# Interface edits in a nanobody against SKP1-like protein 7

Target, SKP1-like protein 7 of Arabidopsis thaliana: MSTKKIMLKSSDGKMFEIEEETARQCQTIAHMIEAECTDNVIPVSNVTSEILEMVIEYCNKHHVDAANPCSDEDLKKWDKEFMEKDQYTIFHLMNAAYDLHIKSLLALAYQTVADMVNDNKWAFE

Starting nanobody: QLQLVESGGGLVQAGGSMRLSCAASRNIDYIIMGWHRQAPGKQRELVAKILAGVADYADSVKGRFTISRDNTKNTVYLQMNSLKVEDTAVYYCAAAVRRGEPAYWGQGTQVTVSS

Predicted complex (target, then binder):
């Protein structure tokens, strides 16, 4: 058992194994790791498995890019493509980012929502 | 299916205030909700729209109208302050559930602003 891996439990009971270093980039999860033994399952009780998987994907991409520096343009392109989701998914990602204190994901999701609201071709046609 | 029912319209003096309500038949948390209005002889126009905590307004109502929602009641509100005679219209609640699909519309509620 590596001390570098932790288990996250979604609200619908699915388990995700991730690197501790990746998880610590999420401020709320880092606090939960410090408050609980690292060998325990850490519940993420307000986030479904579908949304948690996406949150982990985001955190993995942003952790790896920091460890292997790439251009801000490459990361911005990835973020834009990552946000190509329906409004249900963006809404739940935004809530998950808020609950987990993932500031960069929250800002990204909120901007995506703002773009949807301001798109005159999108709504009510 | 999504059903929308407006209420709260009526007669009000210019300079007055009024709050419209739109009750939805199901959860609207991730749905773009909006208020439109149609004055006699005019085309229907967007007044305000909201998704989550982000709202946008027509220029003619900015600073006077506020769109909001109540997460526990599946209800969207339009608070209308400093009402003008030109605000007289039938006000419709609308919901845009998916991009590229027709919106859902309520039956409308009449707002009449007298001078």
């Amino acid at each position: 058992m590596s001390t570098k891996k932790i288990m996250l439990k979604s609200s619908d009971g699915k388990m995700f194994e991730i690197e501790e270093e990746t998880a610590r980039q999420c401020q709320t999860i880092a606090h939960m790791i410090e408050a609980e033994c690292t060998d325990n399952v850490i519940p993420v009780s307000n986030v479904t498995s579908e949304i948690l998987e996406m949150v982990i994907e985001y955190c993995n991409k942003h952790h790896v890019d920091a460890a292997n520096p790439c251009s801000d343009e490459d990361l911005k392109k990835w973020d834009k493509e990552f946000m190509e989701k329906d409004q249900y998914t963006i809404f739940h990602l935004m809530n998950a980012a808020y609950d987990l204190h993932i500031k960069s994901l929250l800002a990204l999701a909120y901007q995506t929502v703002a773009d949807m609201v301001n798109d005159n071709k999108w709504a009510f046609e | 299916q999504l059903q929308l029912v407006e209420s709260g319209g009526g007669l009000v003096q210019a300079g007055g205030s009024m709050r419209l309500s739109c009750a939805a038949s199901r959860n609207i948390d991730y749905i773009i909700m909006g208020w439109h209005r149609q004055a006699p002889g005019k085309q229907r126009e967007l007044v305000a729209k909201i998704l989550a905590g982000v709202a946008d307004y027509a220029d003619s109502v900015k600073g006077r109208f506020t769109i909001s929602r109540d997460n526990t009641k599946n209800t969207v509100y339009l608070q209308m302050n400093s009402l003008k005679v030109e605000d007289t219209a039938v006000y419709y609640c609308a919901a845009a559930v998916r991009r590229g699909e027709p919106a859902y519309w309520g039956q409308g509620t009449q707002v009449t602003v007298s001078s």

The target site combines a largely hydrophobic helical face (Gln87, Tyr88, Phe91, Val113, Met116, Val117) with a loop bearing Trp122 and Phe124. Numbering is sequential along each chain, not by an antibody scheme. All structures and effects are computed, not measured. Each mutant is built on and compared with the baseline, the best design so far.

## D29H + R99W

The predicted affinity of D29H + R99W is compromised. Binder His29 keeps the aspartate's contact with target Phe91. Trp99 still meets target Trp122 but trades the arginine's salt bridge to Asp119 for packing against Met116, possibly a poor exchange.

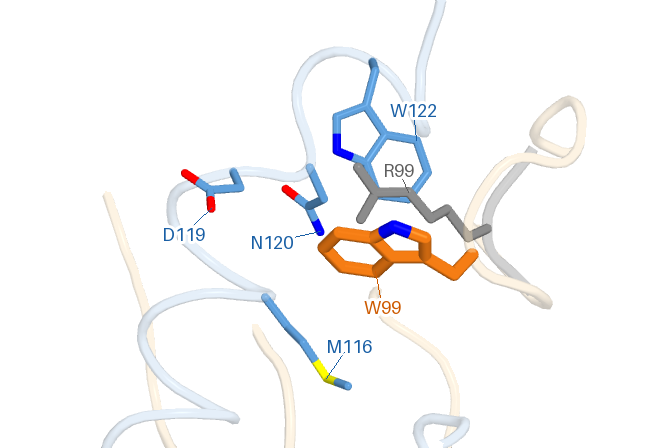
R99W beside target Met116, Asp119 and Trp122, with the old side chain gray, the new orange and the target blue. Throughout, dashed lines are the polar contacts of just the one model drawn; the text counts only contacts that most of the models share.

## R98H + A103V

R98H + A103V is predicted to be detrimental to binding. Binder position 98 stays peripheral, and Val103, like alanine, contacts target Phe124. Binder Leu46 loses that ring, so the bulkier valine may disturb its seating.

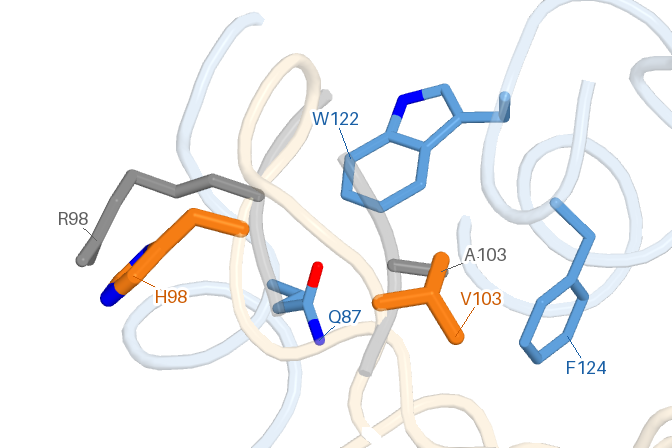
R98H + A103V with target Gln87, Trp122 and Phe124.

## I32L + L51F

The modeled complex suggests that I32L + L51F tightens binding, and it becomes the baseline. In CDR1, Leu32 retains target Trp122 and Phe124. In CDR2, Phe51 keeps target Val113 and Met116 and adds Gln87. The ring plausibly covers the helical face more fully, although neither edit is tested alone.

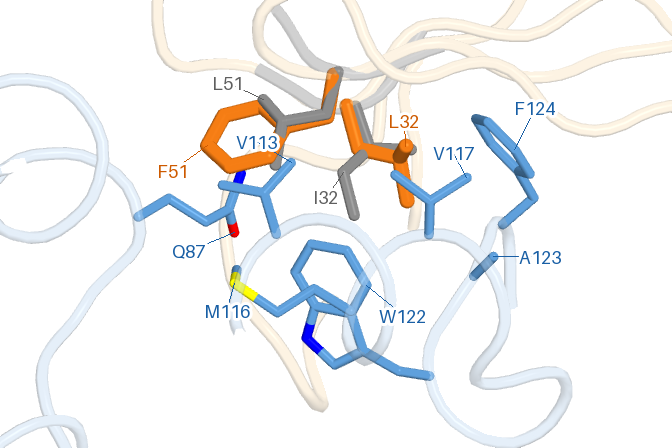
I32L + L51F among target Gln87, Val113, Met116, Trp122 and Phe124.

## Y30K + G34V

For Y30K + G34V, the prediction is far poorer binding. No reliable complex emerges. Binder Tyr30 had rested on target Tyr88 and Phe91, an aromatic patch that lysine probably suits poorly, while valine may not fit where Gly34 grazed target Phe124.

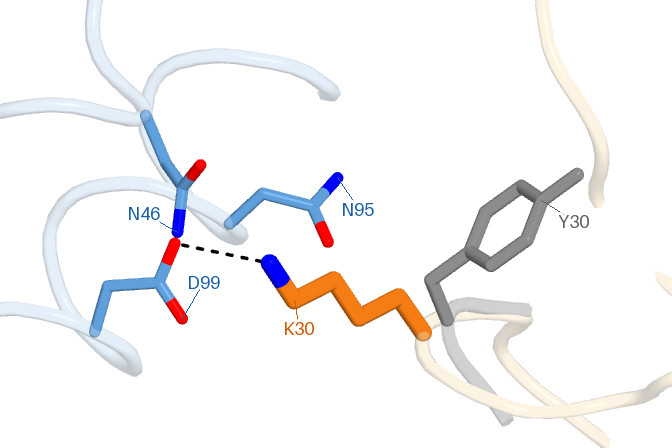
Y30K, with the baseline superimposed, near target Asn46, Asn95 and Asp99.

## D56V + A96N + R98K

Computed affinity is essentially unaltered by D56V + A96N + R98K, so the baseline stands. Binder Val56 closes on target Val117 and Asn118, and Lys98 remains marginal. Asn96 exchanges alanine's backbone hydrogen bond to target Gln87 for bonds to Trp122 and the Ala123 backbone. The contacts do not explain why these additions bring no gain.

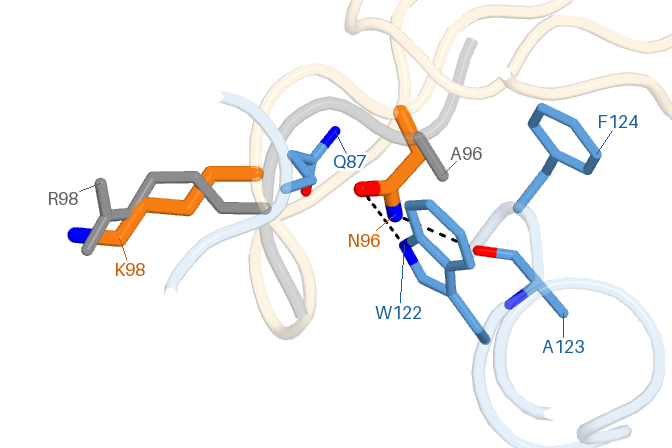
A96N + R98K with target Gln87, Trp122, Ala123 and Phe124.

## F51V + A94W

F51V + A94W is expected to be severely detrimental to binding, and the nanobody cannot be placed with confidence. Valine removes the ring that lay on target Gln87, Val113 and Met116, and tryptophan may crowd target Phe124, which binder Ala94 had touched.

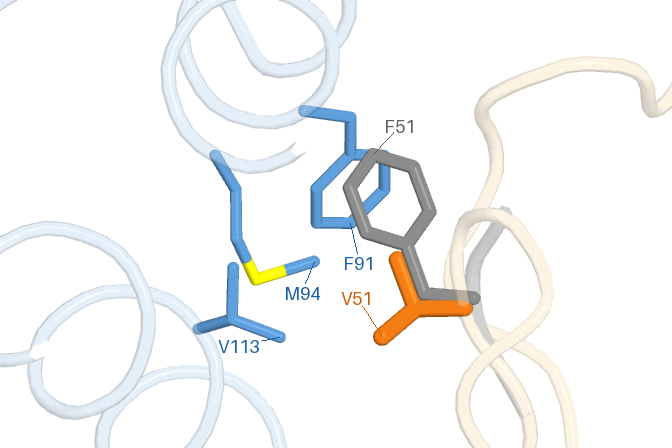
F51V, with the baseline superimposed, near target Phe91, Met94 and Val113.

## M33S + F51D

Modeling suggests that M33S + F51D greatly loosens binding, leaving no dependable pose. Aspartate would bring a charge to hydrophobic target Val113 and Met116. Binder Met33 hardly reached the target, so any effect of serine is probably indirect.

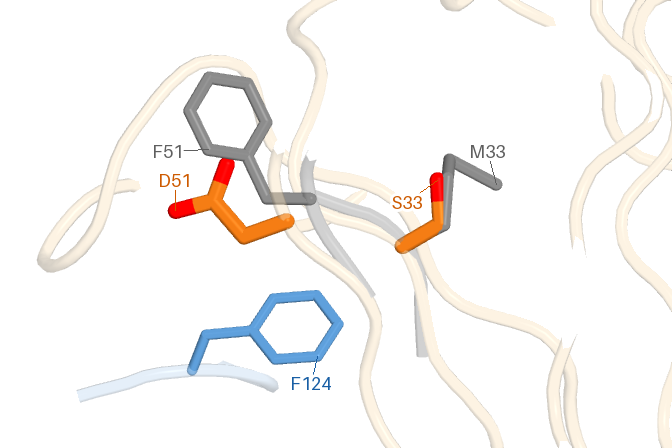
M33S + F51D, with the baseline superimposed, and target Phe124.

## I31A + L32F + A96N

For I31A + L32F + A96N, the prediction is improved binding, and all three edits carry forward. Binder Ala31 stays peripheral, while Phe32 adds target Met116, Val117, Asn120 and Ala123 to leucine's contacts. Asn96 keeps its backbone bond to target Gln87 and gains one to the Ala123 backbone. A96N also appeared in a neutral mutant, so its value may depend on its neighbors. Binder Arg99 loses its salt bridge, which thus seems dispensable.

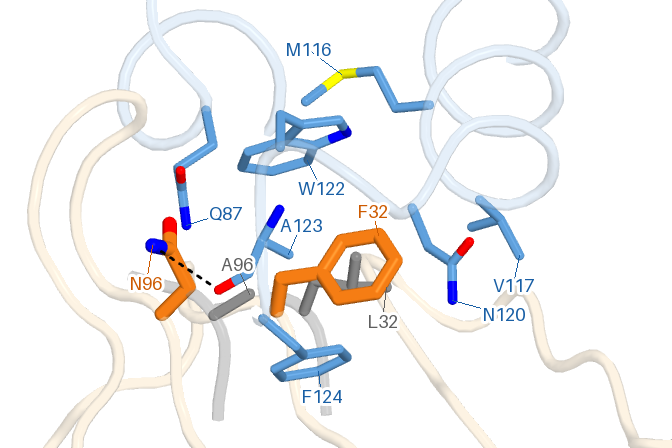
L32F + A96N among target Gln87, Met116, Val117, Trp122, Ala123 and Phe124.

## F51V + A94F

The predicted affinity of F51V + A94F is severely compromised, with no trustworthy placement. Again the binder gives up a ring facing the target helices and adds bulk beside target Phe124; either could be responsible.

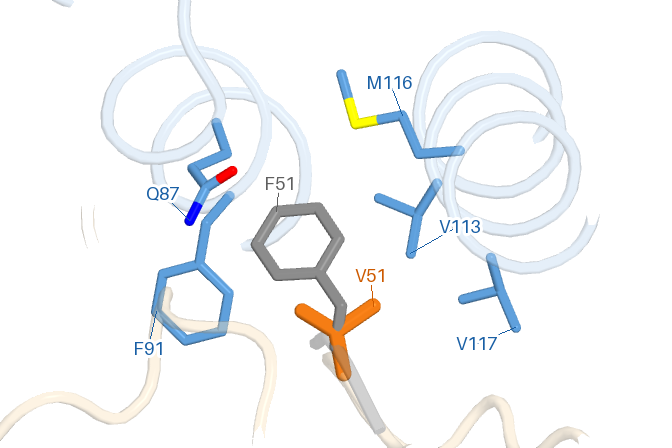
F51V with target Gln87, Phe91, Val113, Met116 and Val117.

## K49H + R98T

K49H + R98T is predicted to harm binding greatly. Binder His49 still touches target Val117 but lacks lysine's hydrogen bond to its backbone, and the nanobody shifts. Since binder position 98 is marginal before and after, losing lysine's long, flexible donor seems the likelier cause.

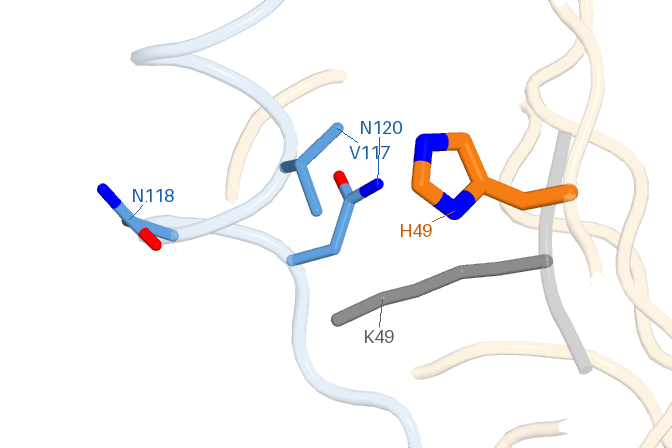
K49H beside target Val117, Asn118 and Asn120.

## Y30E + A31T + F32Y

The modeled complex suggests that Y30E + A31T + F32Y loosens binding sharply. Binder Glu30 loses tyrosine's contact with target Tyr88, and Thr31 has no stable partner. Tyr32 bonds to the target Val117 backbone but releases Met116, Asn120 and Ala123. The new bond apparently cannot repay the lost packing.

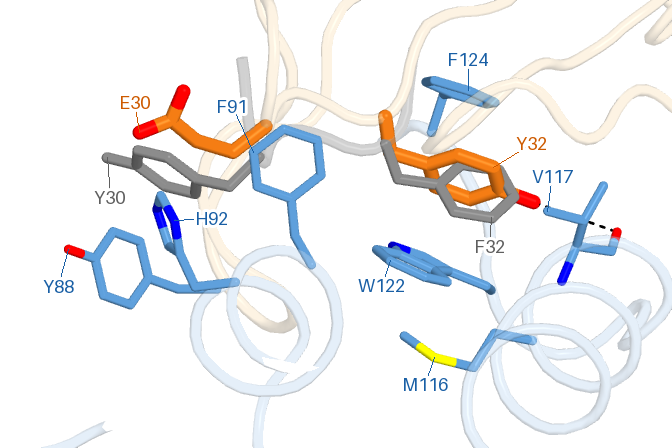
Y30E + F32Y with target Tyr88, Phe91, Val117, Trp122 and Phe124.

## Y30V + F32Y + R99Q

For Y30V + F32Y + R99Q, the prediction is far poorer binding, without a credible pose. The binder loses its ring against target Tyr88 and Phe91, gains a hydroxyl at closely packed position 32, and loses the arginine against target Trp122. Any of these may contribute.

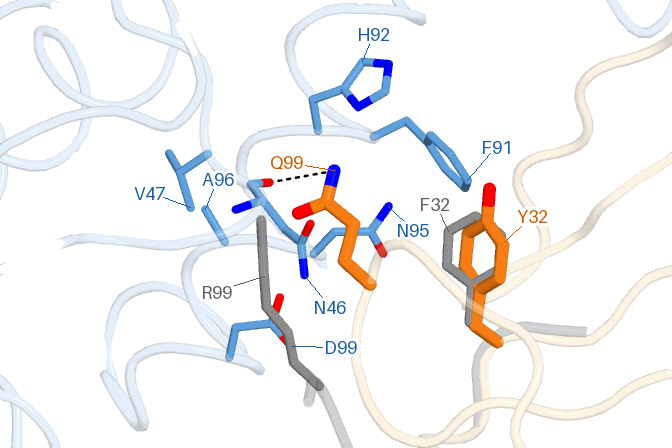
F32Y + R99Q, with the baseline superimposed, near target Asn46, Phe91, His92 and Asn95.

## M33Y + F51W + A94F

Computed affinity falls steeply with M33Y + F51W + A94F. Binder Trp51 gains target Ile90 and Val117 but loses Phe91, and Tyr33 makes no lasting contact. Phe94 meets target Ala123 instead of Phe124, which also leaves binder His36. Every mutant enlarging Ala94 fares far worse, consistent with crowding, though each also alters Phe51.

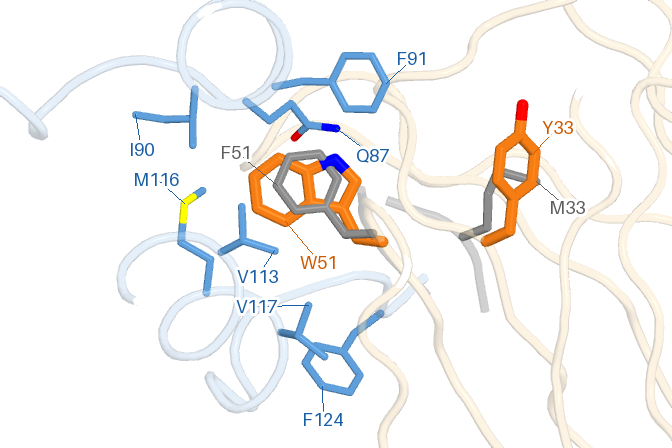
M33Y + F51W with target Ile90, Phe91, Val113, Val117 and Phe124.

## F32I + R99V

F32I + R99V is expected to be detrimental to binding. Binder Val99 preserves arginine's contacts with target Gln87 and Trp122, but Ile32 retains only target Trp122 and Phe124, and binder Asn96 lets go of target Ala123. Reduced contact with the loop may explain the decline.

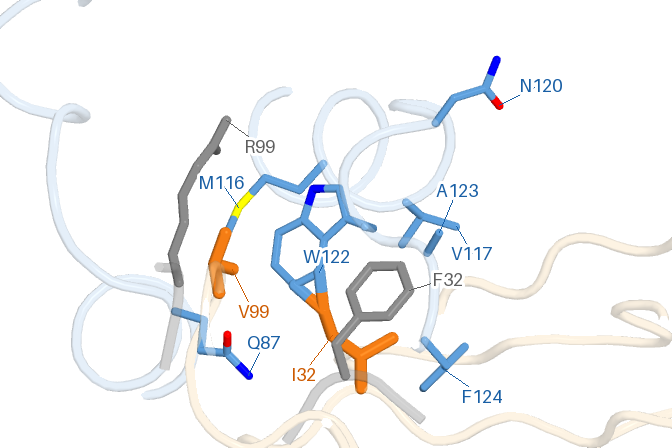
F32I + R99V with target Gln87, Trp122, Ala123 and Phe124.

## M33V + A55F

Modeling suggests that M33V + A55F leaves binding about the same, and it is not retained. Binder Val33, like methionine, only brushes target Phe124, and Phe55 finds no steady partner where alanine skimmed target Val117. Both positions appear peripheral.

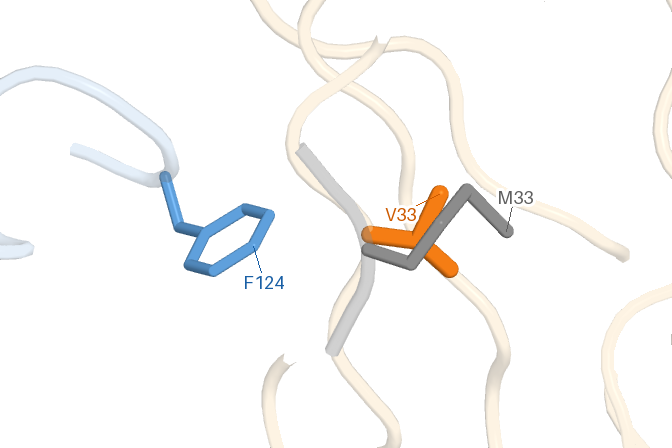
M33V beside target Phe124.

## F32L + N96R

For F32L + N96R, the prediction is slightly improved binding, making it the baseline. Binder Leu32 gives up target Met116, Val117 and Asn120. Arg96 keeps the bonds to target Gln87 and Ala123, reaches the Glu125 backbone and lies against Phe124. Binder Lys49 gains bonds to the backbone of target Asp119 and Trp122. This polar network may offset the smaller side chain at position 32.

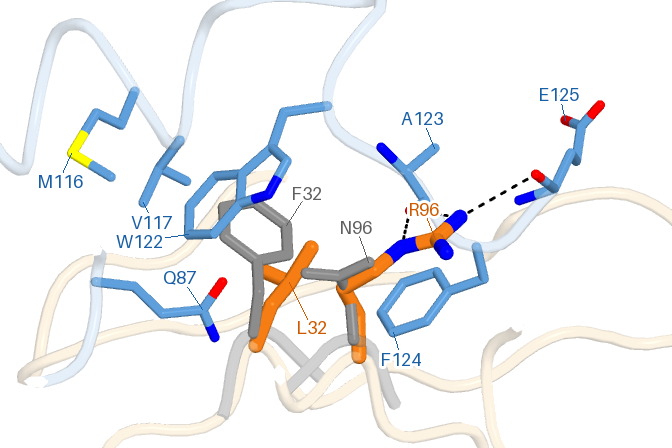
F32L + N96R among target Gln87, Trp122, Ala123, Phe124 and Glu125.

## I31A + I32L + L51F + A96R

These net edits give the best design, which has a confidently modeled interface and is predicted to bind far better than the starting nanobody.

Final sequence: QLQLVESGGGLVQAGGSMRLSCAASRNIDYALMGWHRQAPGKQRELVAKIFAGVADYADSVKGRFTISRDNTKNTVYLQMNSLKVEDTAVYYCAARVRRGEPAYWGQGTQVTVSS

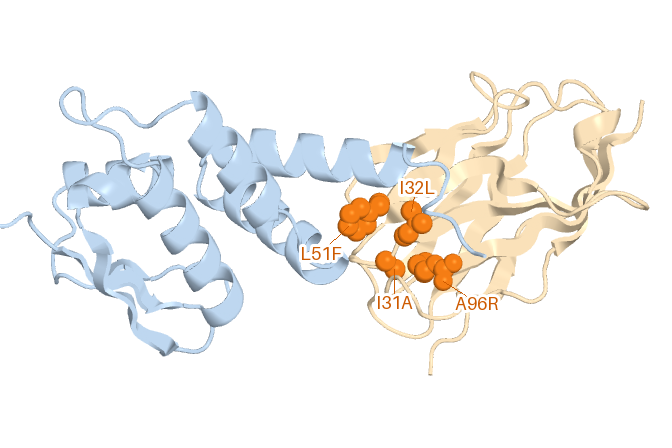
The final complex, with the target pale blue, the binder pale orange and side chains that differ from the start as orange spheres.

On the helical face, the predictions favor aromatic binder residues: Tyr30 against target Tyr88 and Phe91, and Phe51 against target Phe91, Val113 and Met116. At the loop, they favor leucine or phenylalanine at binder position 32 against target Trp122 and Phe124, a small Ala94 beside that phenylalanine, and the long donors Lys49 and Arg96 reaching the target backbone. Binder Arg99, on target Trp122, also seems worth keeping.

Because the edits come in combinations, these preferences remain inferences. The predictions argue against removing the binder's rings at 30 or 51, placing charge there, introducing tyrosine at 32, replacing Lys49 with histidine, or adding bulk at 94.